The surface covered by this nanobody is a mostly helical face of the antitoxin from a Bifidobacterium toxin-antitoxin system, where aliphatic side chains lie among polar and charged ones.

Target sequence: MQRRYADQRFRDDTNLIRLAEHLARASRDANAVASAQELEADYMRFNSVAMDMVQAQEAVRKLSDGFLEEVPQLPWHELRGLRNAIVHEYDEIDPDALYVTATVDVPRLLAQLQPYLDAIED

Starting nanobody: QVQLVESGGGLVQPGGSLRLSCAASRSISSEDAVGWYRQAPGKERESVASHLTEDRINYADSVKGRFTISRDNAKNTVYLQMNSLKPEDTAVYYCTTRPPFSPPFSWGQGTQVTVSS

Here is the predicted structure of the unmutated complex.
């Protein structure tokens, strides 16, 4: 009984796709500028990247424990608290933290997720 | 928690060199970002150098070509080689480490660098 049931598998696949879509969009948009200062100055891009991180965190929260146990090498604890990686203690977004997370950490995570995304039917 | 201890600061004449060291109390993973920032009296903190990945090392424009960040993960140590020092480089220098998807770890007490003719 270690395998997930079919409807839970579907929900996990859906949330994994959403996670990857938000992460990919955040990374692409952040990499379009050369620095955290340029990201912050482009206010619409800055807010879009930040919102994608919030949505990514929500997708991670919806992944089942069964899925997380199948992929224990990924930093799920940190991803559940992704907001903490990008905000100051009083809920202000840290531009340096956002830029480094989106341009360094996210591409590494996306590469690790790719085999699982490839395994999802159509 | 991870404690960071900076050393290697001192008084040096303009044009001189110093090498700063930062010892970490625990292992620094190759995936951890490391960096140096500085703060002069009456000024805001500024990032000096960041080693984000092997392919992404950033420097402030004011120090490019003169400063080099490096790391020795086996010794849990981060370095900042500072050449061609200028009076404007006078500040307290701090190092940081940052695991992926995490806030940066606490700052140490820093090491004073004074460049005076």
């Amino acid at each position: 009984m270690q395998r997930r049931y079919a409807d839970q598998r579907f929900r996990d696949d859906t949330n994994l796709i959403r996670l990857a879509e938000h992460l990919a969009r955040a990374s692409r948009d952040a990499n379009a500028v050369a620095s955290a200062q340029e990201l912050e100055a482009d206010y619409m891009r800055f807010n879009s990247v930040a919102m994608d991180m919030v949505q990514a965190q929500e997708a991670v929260r919806k992944l089942s424990d069964g899925f997380l146990e199948e992929v224990p090498q990924l930093p799920w604890h940190e991803l559940r608290g992704l907001r903490n990686a990008i905000v100051h203690e009083y809920d202000e977004i840290d531009p340096d933290a956002l830029y480094v997370t989106a341009t360094v950490d996210v591409p590494r995570l996306l590469a690790q997720l790719q085999p699982y995304l490839d395994a999802i039917e159509d | 928690q991870v404690q960071l201890v900076e050393s290697g600061g001192g008084l040096v004449q303009p044009g001189g060199s110093l090498r700063l060291s930062c010892a970490a109390s625990r292992s620094i993973s190759s995936e951890d970002a490391v960096g140096w920032y500085r703060q002069a009296p009456g000024k805001e903190r500024e990032s000096v150098a960041s080693h984000l990945t092997e392919d992404r090392i950033n420097y402030a424009d004011s120090v490019k070509g003169r400063f080099t960040i490096s790391r020795d993960n086996a010794k849990n140590t981060v370095y900042l080689q500072m050449n061609s020092l200028k009076p404007e480089d006078t500040a307290v220098y701090y190092c940081t480490t940052r695991p992926p998807f995490s806030p940066p770890f606490s700052w140490g007490q820093g090491t004073q660098v004074t460049v005076s003719s």

Every structure and every effect on binding described here was computed by a prediction model, and none was measured. Numbering runs sequentially along each chain, without an antibody scheme. Each round modified the best design so far, called the parent, and all changes were in the binder.

## Round 1: E31Y and F101I

Binder E31, in CDR1, made a backbone hydrogen bond to target R108. Binder F101, in CDR3, lay against target L79, L82, T101, D105, V106 and L109, its backbone hydrogen-bonded to D105. With E31Y and F101I in place, the target was predicted to be engaged far worse than by the parent. No reliable pose emerged. Isoleucine may have filled this largely hydrophobic pocket poorly, though either change could have been responsible.

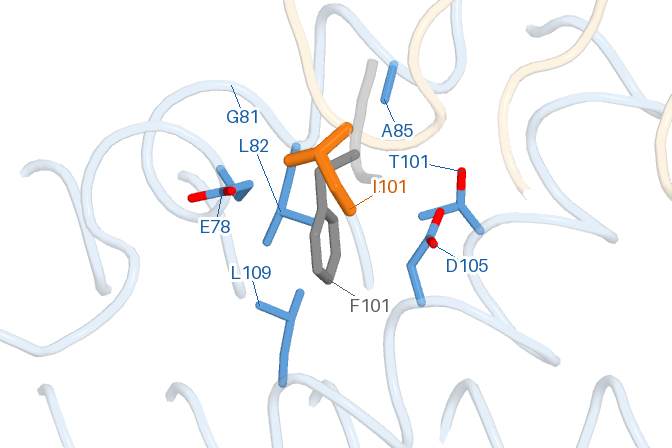
F101I near target L82, T101, D105 and L109, with the old side chain gray, the new one orange and target residues blue. In every panel, a dashed line is a polar contact in that particular model; a bond that most other predictions lack is treated as absent in the text.

## Round 2: T53S and F101L

Binder T53, in CDR2, only grazed target V104 and R108, while F101 occupied its pocket. Adding T53S and F101L was expected to make binding far weaker. The model could not place the variant with confidence. Leucine kept the hydrophobicity but lacked the flat ring, hinting that shape mattered too.

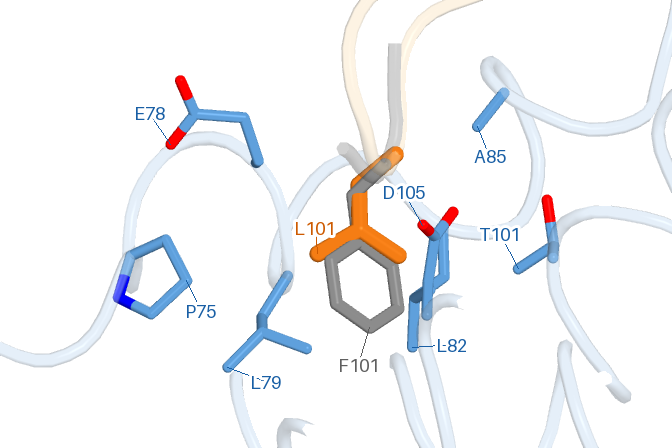
F101L near target P75, L79, L82 and D105.

## Round 3: T53E and F101H

The same lightly touching threonine and pocket-filling phenylalanine became glutamate and histidine. This variant was predicted to bind far more loosely than the parent, and its pose was uncertain. Histidine's smaller, polar ring may have suited the target's leucines poorly, but the added charge at 53 was not tested separately.

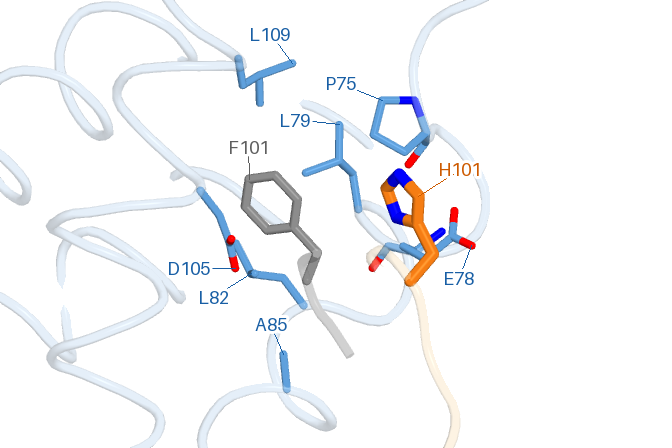
F101H near target L79, L82, D105 and L109, with the variant laid onto the earlier pose.

## Round 4: L52F and R56F

In CDR2, L52 rested on target V100 and V104, and R56 hydrogen-bonded to target T103. Computed binding of the double phenylalanine variant was far weaker than the parent's. No dependable arrangement was found. A ring at 56 could not keep the side-chain hydrogen bond, and one at 52 may have fitted the valines less well.

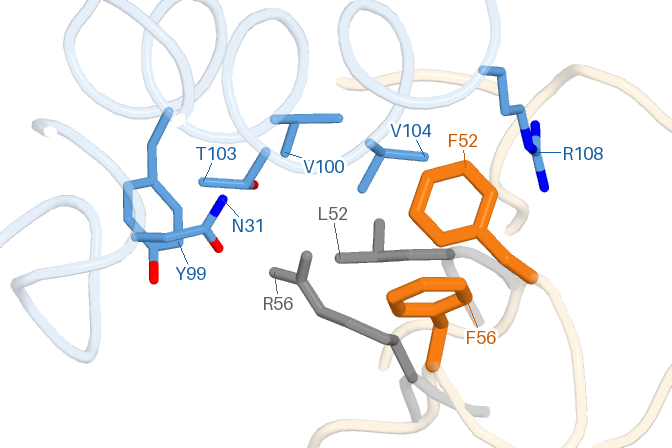
L52F and R56F near target Y99, V100, T103 and V104, with the variant laid onto the earlier pose.

## Round 5: F101R and P103F

Binder F101 sat in its pocket, and nearby P103 brushed target N84 and A85. With F101R and P103F, the binder was predicted to underperform the parent by a wide margin. It had no settled pose. Burying a charge among aliphatic residues is usually costly, and removing proline may also have loosened CDR3.

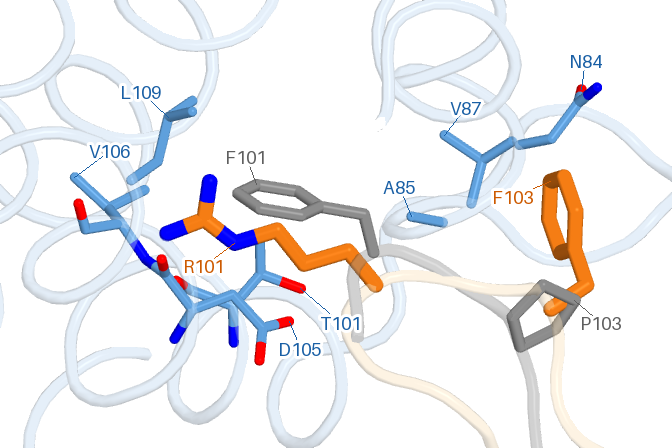
F101R and P103F near target N84, A85, D105 and L109, with the variant laid onto the earlier pose.

## Round 6: E31F and S102G

Binder E31 had its backbone bond to target R108, and S102 made only glancing contact with target E78 and A85. With E31F and S102G in place, modelled engagement was far worse than the parent's. The variant could not be positioned reliably, and the modest contacts of the old residues did not explain so large a loss.

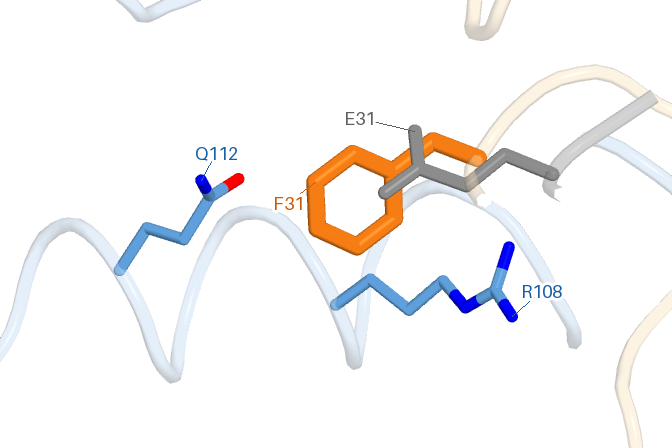
E31F near target R108 and Q112.

## Round 7: D32S, N58Y and P104R

None of these binder residues, one in each CDR, had steady contact with the target. Adding D32S, N58Y and P104R was expected to make binding far tighter, and all three were carried forward.

R104 formed a salt bridge with target E89, while S32 and Y58 made no lasting contact. Binder R98 gained packing on target A97, and F101 reached target M53 and P75 while leaving L82. Removing an acid and adding a base plausibly suited this acidic region, although no change was isolated.

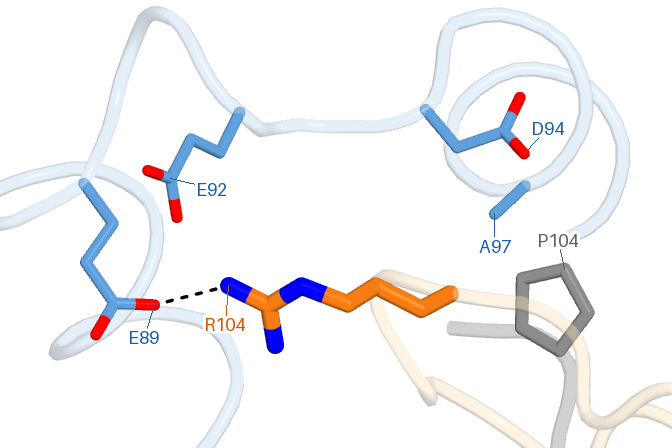
P104R near target E89, E92 and D94, with the old binder laid onto the new pose.

## Round 8: E31L, R98L and F101N

Binder E31 now leaned on target R108, and F101 remained in its pocket. Binder R98, in CDR3, packed on target A97 and V100, hydrogen-bonded to T101 and formed a salt bridge with D105. The variant was predicted to bind far more loosely than the parent. No trustworthy pose remained, perhaps because leucine removed the polar links at 98 while asparagine left the pocket underfilled.

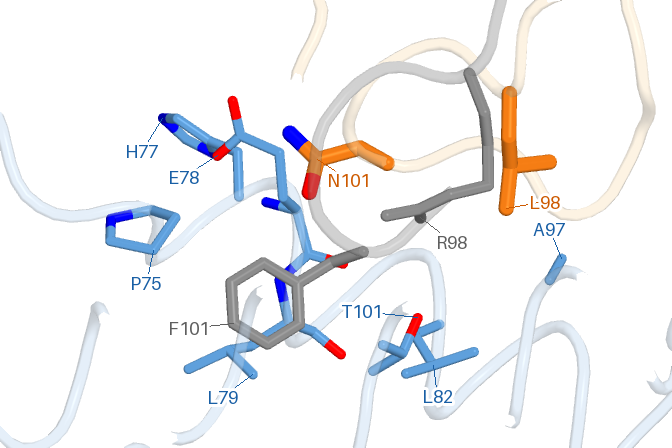
F101N and R98L near target L79, L82, A97 and T101, with the variant laid onto the earlier pose.

## Round 9: T53W and R98Y

Binder T53 skimmed target V104 and R108, while R98 held target T101 and D105 through polar contacts. Predicted binding of the T53W and R98Y variant was far weaker than the parent's.

W53 packed on target V104, D105 and R108, and Y98 hydrogen-bonded to target T101 and D105. However, binder E31, L52 and R56 lost their contacts with target R108, V100 and T103, respectively. The bulky rings may have gained their own contacts by displacing their neighbors.

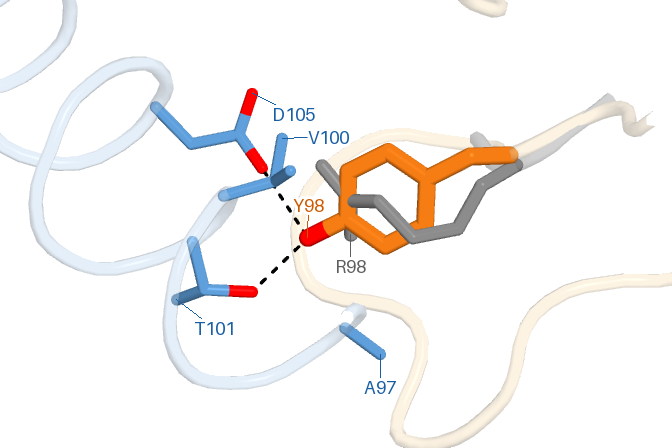
R98Y near target A97, V100, T101 and D105.

## Round 10: R98Q and P99A

Binder R98 carried the salt bridge to target D105, whereas P99 had no stable contact. With R98Q and P99A, the binder was predicted to outperform the parent, and both changes were kept.

Q98 gave up the salt bridge but retained the packing on target A97 and V100 and the bond to T101, adding a hydrogen bond to the A97 backbone. A99 stayed clear, and binder F105 lost contact with target D94. A compact amide may have fitted better than arginine, or removing proline may have relaxed the loop.

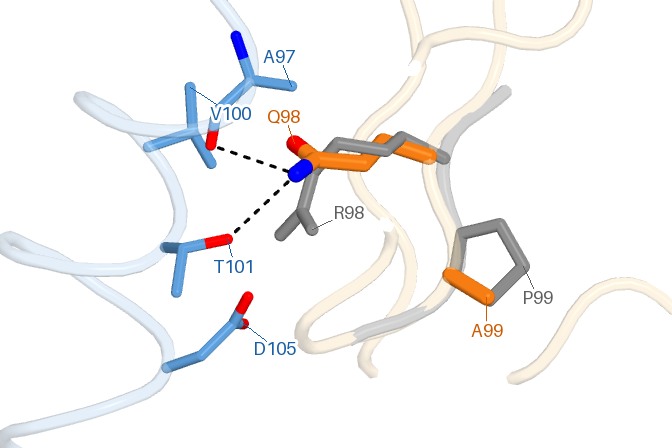
R98Q and P99A near target A97, V100, T101 and D105.

## Round 11: E31Q, Q98H and R104P

Binder E31 and R104 formed salt bridges with target R108 and E89, respectively, and Q98 bonded to target A97 and T101. With E31Q, Q98H and R104P in place, the target was predicted to be engaged far worse than by the parent.

The pose shifted. Q31 still touched target R108, H98 bonded to target D105 instead, and P104 packed on target H88 and A97. New contacts from binder R56 and Y58 apparently did not offset the loss of the salt bridges and the bonds made by Q98.

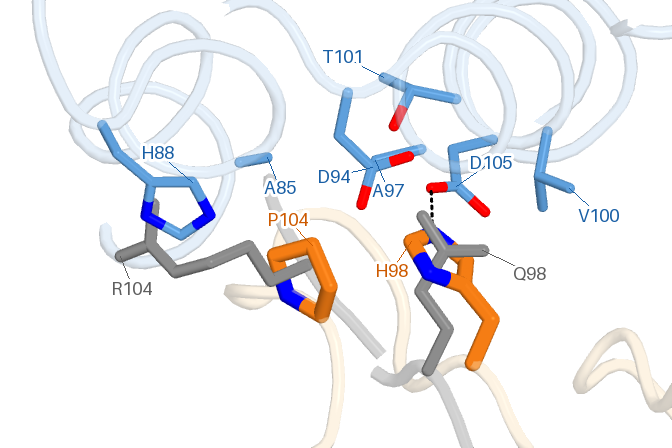
Q98H and R104P near target H88, A97, V100 and D105.

## Round 12: R56G and F105Y

Binder R56 hydrogen-bonded to the backbone of target T103, and F105, in CDR3, lay on target D96 and A97. Adding R56G and F105Y was expected to make binding weaker. Y105 preserved the packing, while G56 made no steady contact, so losing the arginine was the likelier cause.

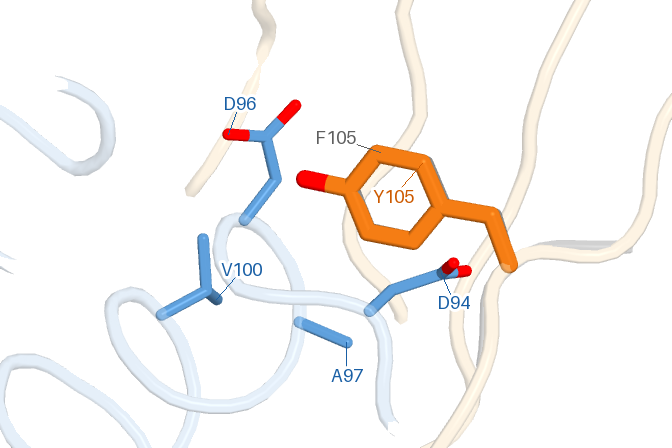
F105Y near target D94, D96 and A97.

## Round 13: A33S, R56Y and F101Y

Binder A33, in CDR1, grazed target V100, R56 bonded to target T103, and F101 filled its pocket. The variant was predicted to bind far more loosely than the parent, with no convincing pose. The pocket may have had no room for a hydroxyl, but the other changes prevented a firm conclusion.

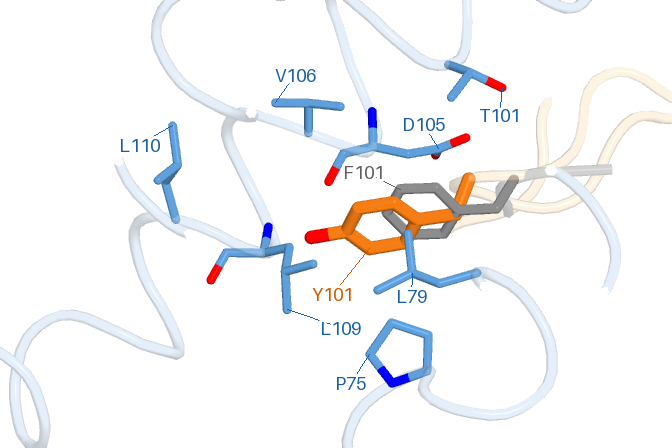
F101Y near target L79, V106, L109 and L110, with the variant laid onto the earlier pose.

## Round 14: R56S, S102M and F105T

Binder R56 held the target T103 backbone, S102 brushed target A97 and T101, and F105 covered target D96 and A97. Computed binding of this variant was far weaker than the parent's.

S56 lost contact and M102 remained peripheral. T105 hydrogen-bonded to target D94 and A97, but binder Q98 lost its hydrogen bonds and L52 left target V100. The new polar contacts seemed a poor exchange for those lost.

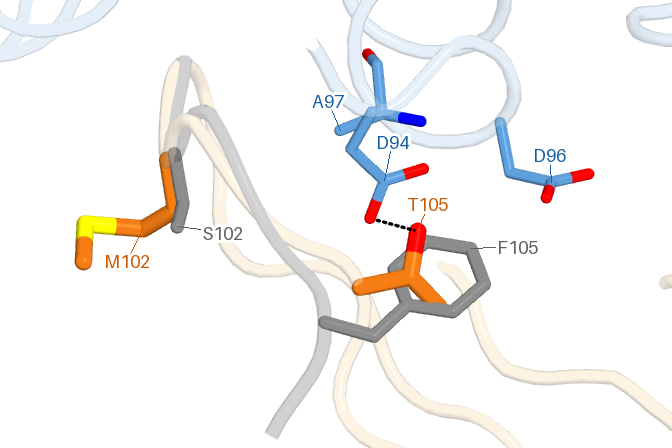
F105T and S102M near target D94, D96 and A97.

## Round 15: L52F, P103V and F105G

Binder L52 rested on target V100 and V104, and F105 on target D96 and A97. Binder P103 packed on target A85 and made a backbone-to-backbone bond with target D94. With all three replaced, the binder was predicted to fall far short of the parent.

F52 kept the valine contacts, and V103 kept the backbone bond while moving onto target I86 and I93. G105 scarcely reached the target, and binder F101 lost target T101. Removing the ring at 105 may have deprived CDR3 of support.

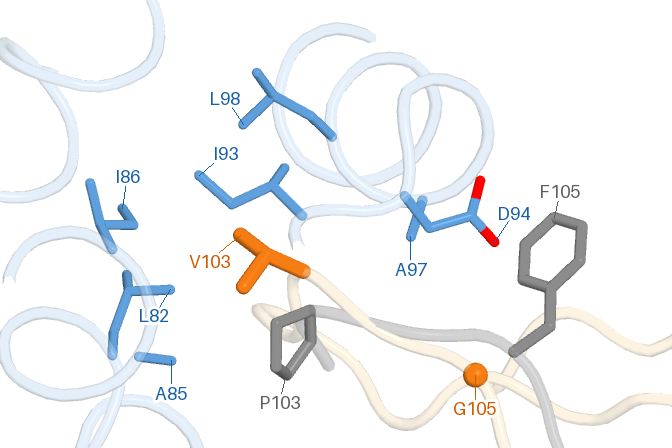
P103V and F105G near target A85, I86, I93 and D94.

## Round 16: P100A, F101R and F105L

Binder P100 packed on target D105, next to F101 in the pocket, while F105 lay on target D96 and A97. With P100A, F101R and F105L in place, predicted engagement was far worse than the parent's. As in round 5, arginine at 101 came with an unresolved pose, consistent with a pocket unsuited to charge.

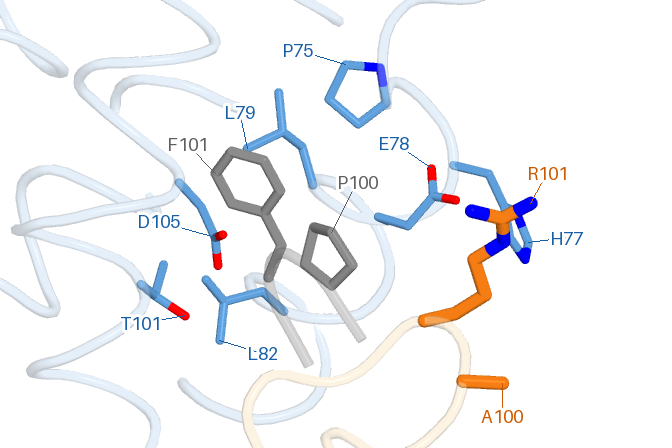
F101R and P100A near target P75, L79, T101 and D105, with the variant laid onto the earlier pose.

## Round 17: E31F and S102G

In this parent, E31 packed and formed a salt bridge with target R108, while S102 lightly touched target A97 and T101. Adding E31F and S102G was expected to make binding tighter, and both were retained.

The pose shifted, leaving F31 without steady contact and G102 just touching target A85. Binder S32 now packed on target V104 and bonded to D105, and A33 settled on target V100. Binder Y37 lost its bond to target D96, and F101 left target M53 and E78. The gain probably came from this reseating. The same pair had fared far worse in round 6, so its effect depended on the intervening changes.

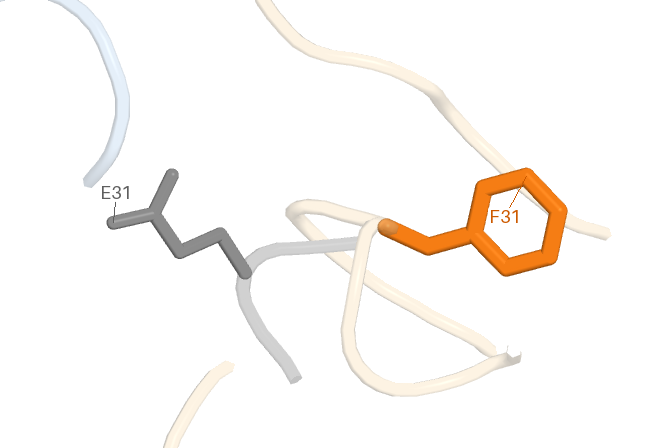
E31F, with the old binder laid onto the new pose and no target residue close enough to be drawn.

## What the target favored

The round 17 design was the best overall, with a confidently modelled interface and predicted binding far better than the starting nanobody's. It carried E31F, D32S, N58Y, R98Q, P99A, S102G and P104R.

Final sequence: QVQLVESGGGLVQPGGSLRLSCAASRSISSFSAVGWYRQAPGKERESVASHLTEDRIYYADSVKGRFTISRDNAKNTVYLQMNSLKPEDTAVYYCTTQAPFGPRFSWGQGTQVTVSS

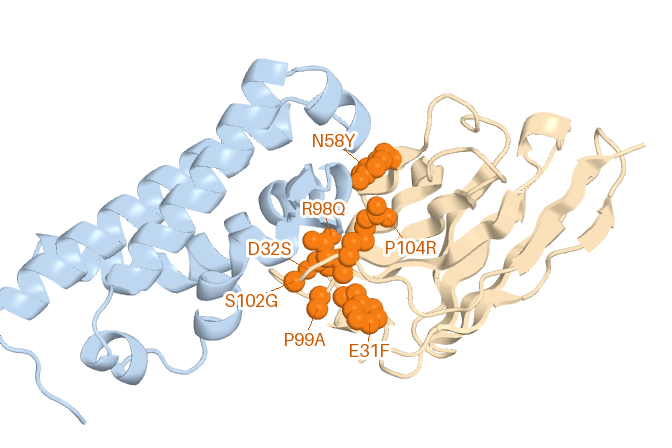
The final complex, with the target pale blue, the binder pale orange and side chains that differ from the start as orange spheres.

The predictions favored phenylalanine at binder position 101, against target P75, L79, T101, D105, V106 and L109. Every variant replacing it lost a reliable pose, although each carried other changes too. They also favored modest side chains along the target's V100 and V104 ridge, supplied by binder S32, A33 and L52, and glutamine at 98, bonding to target A97 and T101.

Around this core, the preferred design paired binder R104 with target D94 and D96, and binder S47 also bonded to D96. Binder R56 bonded to target N31 and Y99, while Y58 packed on target S35, A36 and Y99 and bonded to D96. These positions appeared to suit a positive charge near the acids and long or aromatic hydrogen-bond donors in CDR2.

The predictions argued against replacing F101 or R56, placing large rings at 52, 53 or 98, or shrinking F105, with the caveat that these changes were only tested in combinations. Extra local contacts did not ensure a predicted gain, and a pair of changes disfavored on one parent was favored on another.